Designing a minibinder against a bacterial glycosyltransferase family 2 protein

Target sequence: MNKIPFFSIIIPVYNTEKYLKKCLDSVINQTFKDIEIIIVNDHSPKNCDEIVSQYKDERIVYIKHEVNKGLLLARKTGNIKAS

Starting binder sequence: MTRAEQFREMLRNPESILHAIVDEAREEGALDETEVTIIIRRGNEEMAEVLGADEAEVEDGRLALTFTAEALRRAIENADFEELDRAFEEAEAQ

The two are predicted to dock like this:
């Protein structure tokens, strides 16, 4: 991305896939572009990969942990990745 | 559209991602357990106070706000937009 967004929203996912689809649907319905949505899959045992793969929006950034690291480290991963 | 106007739109628009997070956490009974971080470029600690964030950290010119979904719900419902606009204006002057 050539432009730094005004806002970043970091969403950790571990066993919370139920709300992920609605959250991602809301992203694609938003008209302003100066935001990035960073999804941190903290090695969730559910289908996070499958859900995220259904969205082709440049504002969505997807990161996966190789093991579960917990909420604090998932947030840190997103913070470090944020532009 | 200004940063303040865009953030206000996220707070006011029921289709925004902020509302989606709160609505789903409420439906699942997880308002106190769901957490999200919002990063605001060139933000300040007054924004954290106005929004009622559970945690705030400034690093490298970025304000990182941590909200439970409950705190985010309260921000959506109660944010003082005049104070928020002033906080954004103050940040722009720096």
């Amino acid at each position: 991305m050539n432009k730094i967004p005004f806002f970043s929203i970091i969403i950790p996912v571990y066993n919370t896939e139920k709300y992920l689809k609605k959250c991602l649907d809301s992203v694609i319905n938003q008209t302003f572009k100066d935001i990035e949505i960073i999804i941190v899959n903290d090695h969730s045992p559910k289908n996070c990969d499958e859900i995220v793969s259904q969205y082709k929006d440049e504002r969505i950034v997807y990161i996966k942990h190789e093991v579960n690291k917990g909420l604090l480290l998932a947030r840190k991963t997103g913070n470090i990745k944020a532009s | 559209m200004t940063r303040a106007e865009q953030f206000r739109e996220m707070l006011r628009n029921p289709e925004s991602i902020l509302h989606a997070i709160v609505d789903e956490a409420r439906e699942e009974g997880a308002l106190d357990e769901t957490e999200v971080t919002i990063i605001i470029r060139r933000g300040n600690e007054e924004m954290a106070e106005v929004l009622g964030a559970d945690e705030a950290e400034v690093e490298d010119g970025r304000l990182a706000l941590t909200f439970t979904a409950e705190a985010l719900r309260r921000a959506i419902e109660n944010a003082d937009f005049e104070e928020l606009d002033r906080a954004f204006e103050e940040a722009e002057a720096q």

All structures and effects on binding described here came from computation, and none was measured by experiment.

Round 1 introduced R42K in a binder loop, and the predicted effect on binding was favorable. Neither arginine nor lysine made lasting contact with the target. Elsewhere, binder I17 gained contact with target I9, and binder R41 formed a hydrogen bond to the backbone of target S83, so the benefit may have been indirect. The R42K design became the parent.

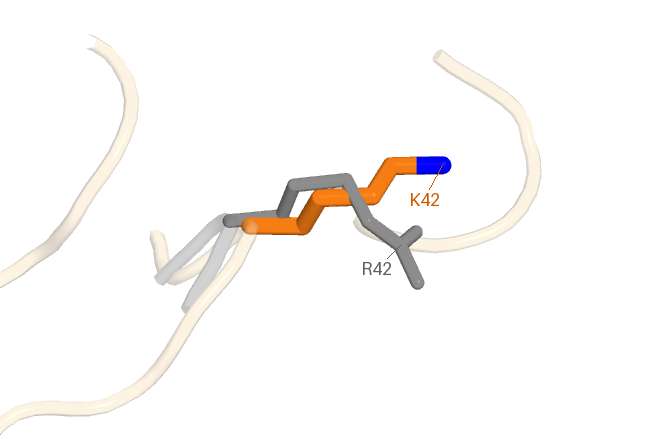
Binder R42K, with no target residue near enough to draw; close-ups show the old side chain in gray, the new one in orange and target residues in blue. Dashes in these pictures mark polar contacts in a single prediction; some don't hold up in repeat predictions, and the text doesn't count them.

In round 2, T37D in the binder's first strand gave a complex likely no tighter or looser than the parent's. Both residues lay against target I10 and paired with its backbone. Aspartate added a salt bridge to target R75 and a hydrogen bond to N79, but the cost of stripping water from a charge may have offset them. Threonine stayed.

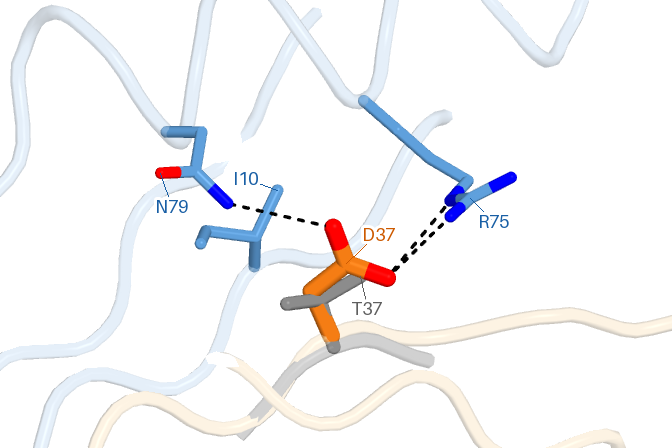
Binder T37D with target I10, R75 and N79.

In round 3, R41E, farther along that strand, presumably made the binder inferior to the parent. Arginine had formed a salt bridge with target E36 and hydrogen bonds to S8 and the S83 backbone. Glutamate lost these, keeping only contact with target I4 and the backbone bond to F6. Losing arginine's polar partners probably mattered, so the mutation was dropped.

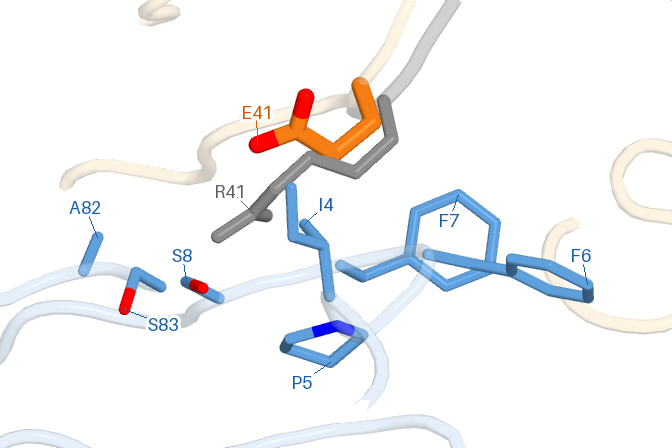
Binder R41E with target I4, F6, S8 and S83.

Round 4 tried R41L, and the computed effect was detrimental. Leucine rested against target I4 and F6 and preserved the backbone pairing, but its side chain could form neither hydrogen bonds nor a salt bridge. Hydrophobic contact apparently could not replace them, and arginine remained.

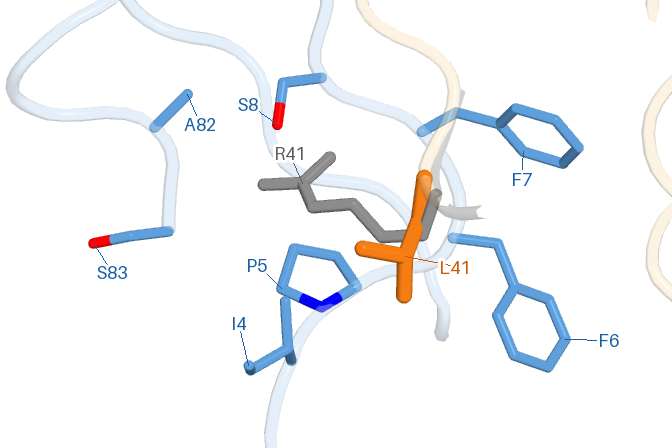
Binder R41L with target I4, F6, S8 and S83.

With I38A in round 5, also in the first strand, the complex was likely much looser than the parent's. Isoleucine had only grazed target S8, and alanine grazed S8 and I9, while binder I17 lost its contact with I9. These small changes hardly explained so large a penalty. The isoleucine, which was retained, may have supported the binder's own core.

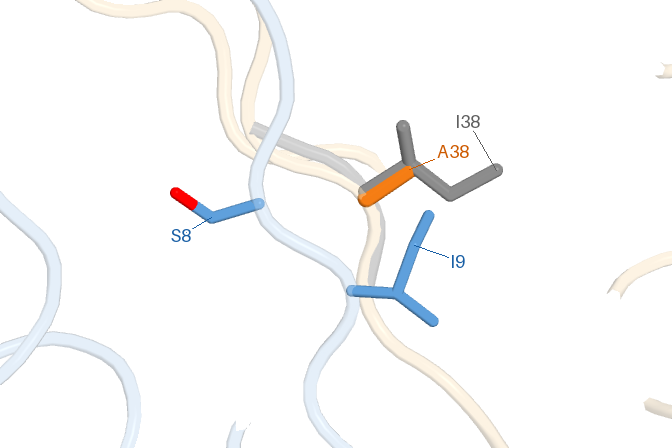
Binder I38A with target S8 and I9.

In round 6, R41H presumably left the binder weaker than the parent. Histidine kept the hydrogen bonds to target F6 and S8 and touched I4, P5, F6, F7 and S83, but lost the E36 salt bridge and the bond to the S83 backbone. A broader footprint seemed no substitute for arginine's reach and charge, so the parent stood.

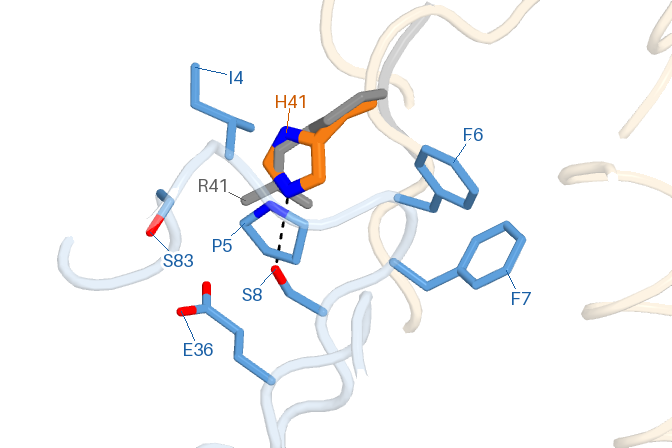
Binder R41H with target I4, P5, F6, F7, S8, E36 and S83.

Round 7 tested R62L in the binder's third strand, and the predicted effect was strongly detrimental. Arginine had hydrogen-bonded to both the side chain and backbone of target N79, whereas leucine merely leaned on S83. Binder R41 also lost its bonds to target S8, E36 and S83, suggesting that the disturbance spread across the neighboring polar contacts. The mutation was discarded.

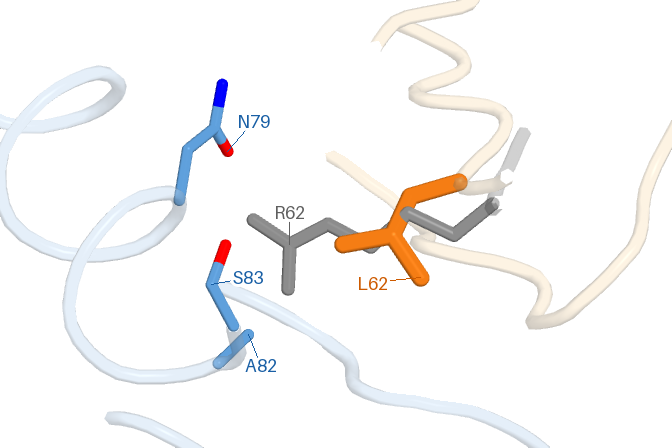
Binder R62L with target N79, A82 and S83.

In round 8, Q6E in the binder's first helix likely loosened the complex. Glutamine had touched target F7 and F32, but glutamate reached only F32. Binder R3 gained a salt bridge to target D34, while binder R41 lost its bond to the S83 backbone. A negative charge probably suited this aromatic patch poorly, and glutamine was kept.

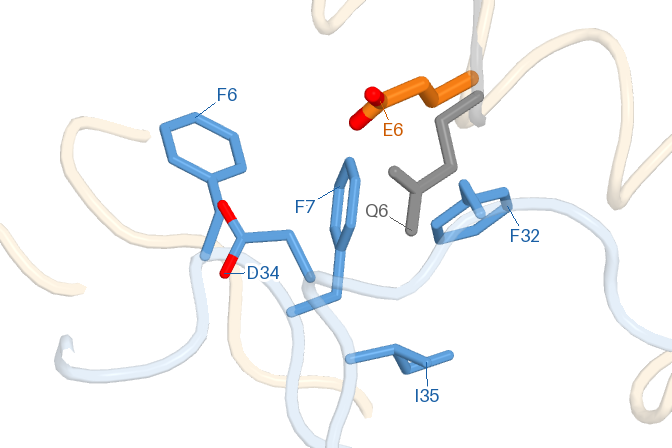
Binder Q6E with target F6, F7, F32, D34 and I35.

Round 9 brought E35K in the first strand, which presumably made the binder inferior to the parent. Glutamate had lain against target L71 and formed a salt bridge with R75. Lysine lost both interactions and placed a positive charge near R75, most plausibly turning attraction into repulsion. It was not carried forward.

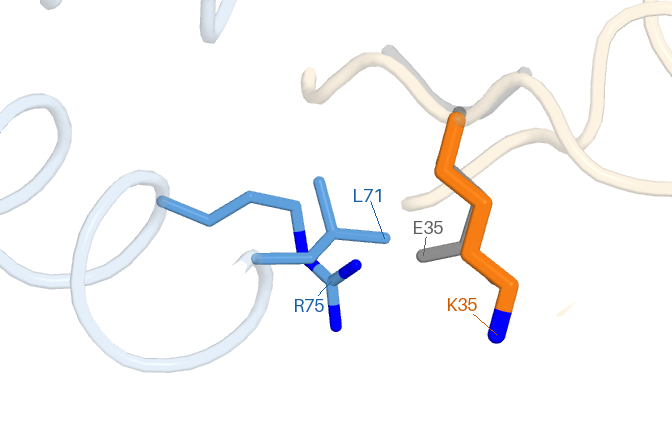
Binder E35K with target L71 and R75.

In round 10, the modelled effect of I40N, in the same strand, was highly unfavorable. Both side chains touched target F7, while binder I17 exchanged its contact with target I9 for one with C23. A polar amide is costly to bury against an aromatic ring, so the contact probably persisted with the wrong chemistry. Isoleucine stayed.

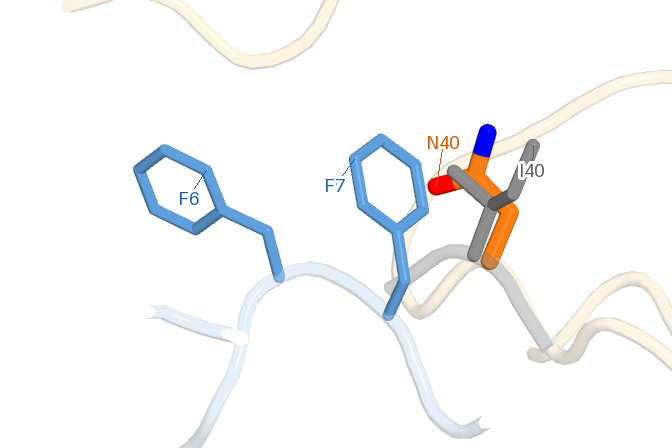
Binder I40N with target F6 and F7.

With E15P in round 11, in the loop before the binder's second helix, the complex was likely looser than the parent's. Glutamate had brushed target S26 and Q30, and proline formed a backbone hydrogen bond to Q30. Binder I17 shifted from target I9 to I11, and binder R41 lost its bond to the S83 backbone. The contacts gave no clear explanation, though proline may have strained the loop. The parent was unchanged.

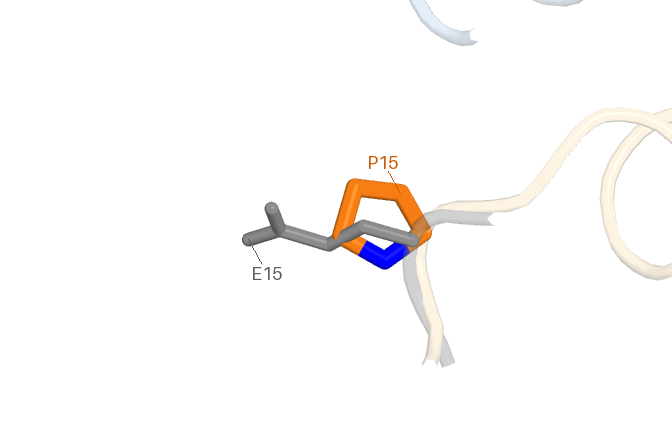
Binder E15P, with no target residue near enough to draw.

In round 12, E24A in the second helix presumably left the binder on par with the parent. Alanine kept the contacts with target Y19 and K22 but gave up the salt bridge to K22. That bridge may have been worth little, or new backbone hydrogen bonds from binder E15 and S16 to the target may have compensated. Glutamate was retained.

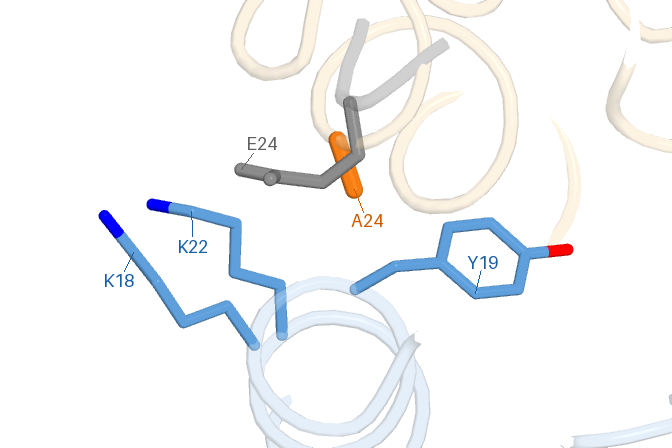
Binder E24A with target K18, Y19 and K22.

Round 13 returned to the first strand with R41A, and the predicted effect was detrimental. Of arginine's interactions, only the backbone bond to target F6 survived. Glutamate, leucine and histidine had preserved that bond too, so the advantage apparently lay in the arginine side chain, which stayed.

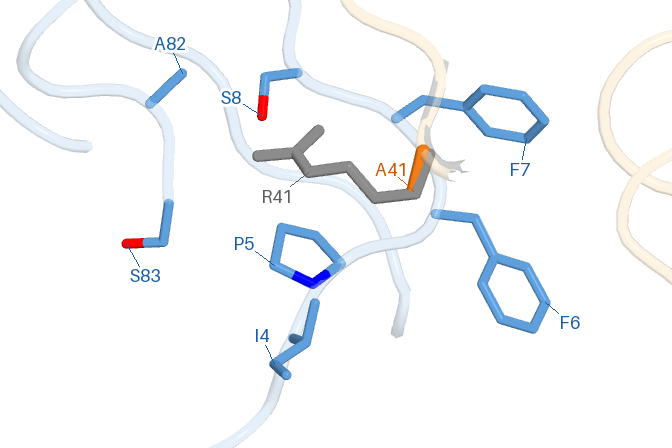
Binder R41A with target I4, F6, S8 and S83.

In round 14, R62A in the third strand likely gave a looser complex than the parent. Alanine lost the hydrogen bonds to target N79 and made no lasting contact of its own. Binder R41, however, kept its bonds to target S8 and E36, perhaps explaining why the penalty was milder than with leucine. The mutation was set aside.

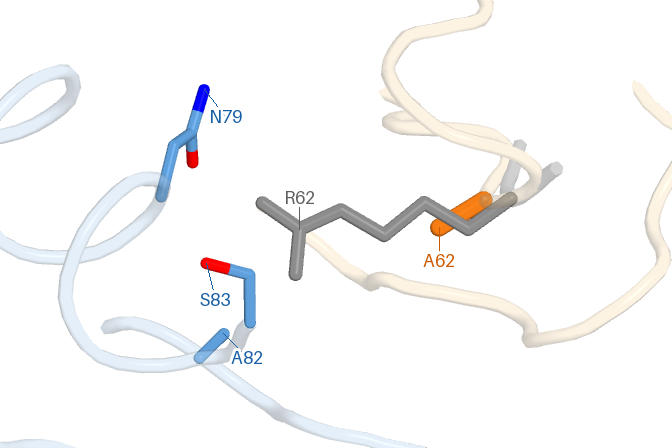
Binder R62A with target N79, A82 and S83.

Round 15 tried R62F, which presumably made the binder far inferior to the parent. Like leucine, phenylalanine traded the bonds to target N79 for contact with S83, and binder R41 again lost target S8 and E36. Removing arginine thus seemed costly, and adding hydrophobic bulk costlier still. Arginine was kept.

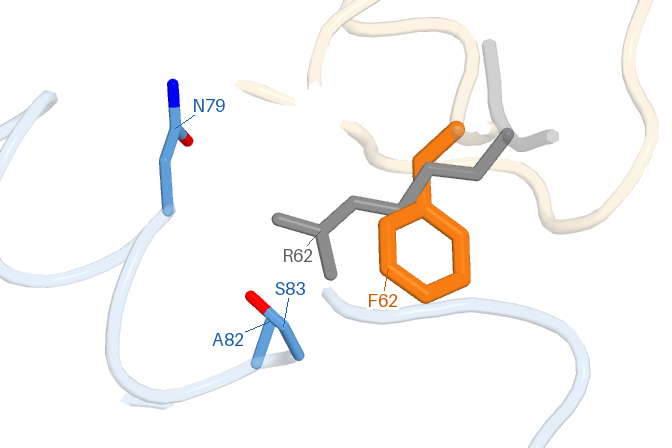
Binder R62F with target N79, A82 and S83.

In round 16, the computed effect of A30R, in the loop after the second helix, was favorable. Alanine had made no lasting target contact, and arginine only skimmed target N15 and T16. Elsewhere, binder I17 and I21 gained contact with target I11, and binder E15 with N29. Binder E24 and E28 lost their salt bridges to target K22 and K18. The helix may have settled into a better hydrophobic fit, although the cause remained uncertain. This mutation was carried forward.

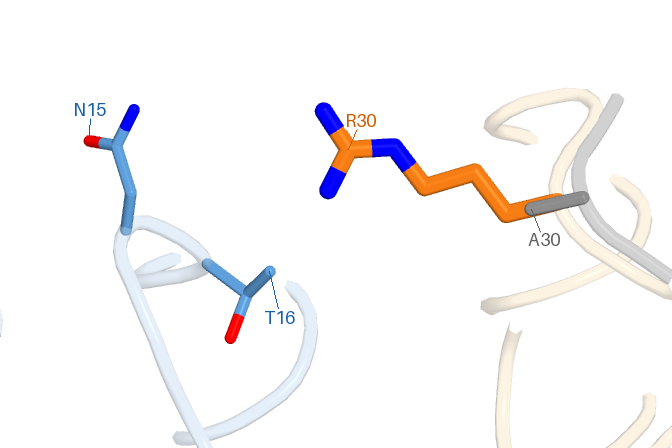
Binder A30R with target N15 and T16.

The best design combined R42K and A30R and was predicted to bind far better than the starting binder, with a confidently modelled interface.

Final binder sequence: MTRAEQFREMLRNPESILHAIVDEAREEGRLDETEVTIIIRKGNEEMAEVLGADEAEVEDGRLALTFTAEALRRAIENADFEELDRAFEEAEAQ

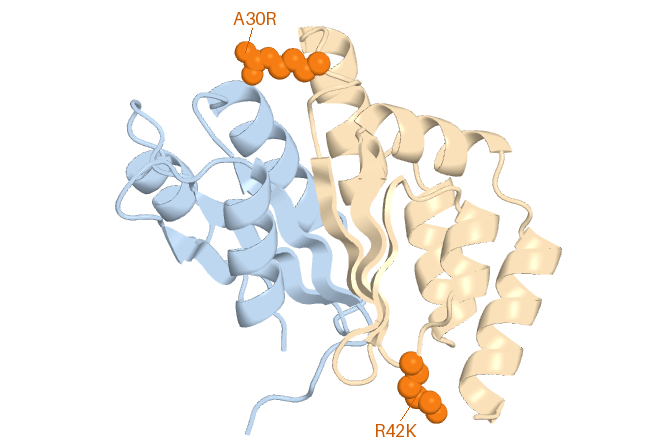
The final complex, with the target in pale blue, the binder in pale orange and the side chains changed by R42K and A30R as orange spheres.

Overall, the predictions favored a binder strand that paired, through T37, I39 and R41, with the backbone of target I10, S8 and F6. They preferred isoleucine to alanine at binder position 38 and to asparagine at 40, beside target F7, and neutral glutamine to glutamate at 6, near target F32. Binder F7, M10, I17, I21 and F88 supplied further hydrophobic contacts but were never varied.

Among polar positions, the predictions favored an acid at binder 35 facing target R75, arginine at 62 for target N79, and arginine at 41 reaching target S8 and S83. The bridge from R41 to target E36 was absent from the final model, so its importance remained uncertain. Removing the salt bridge at binder 24 or adding one at 37 made little predicted difference, while lysine at 42 and arginine at 30 seemed to help indirectly. The changes to avoid, as predicted, were replacing binder R41, placing proline at 15 or a positive charge at 35, and especially shrinking I38, making I40 polar or putting a bulky hydrophobic side chain at 62.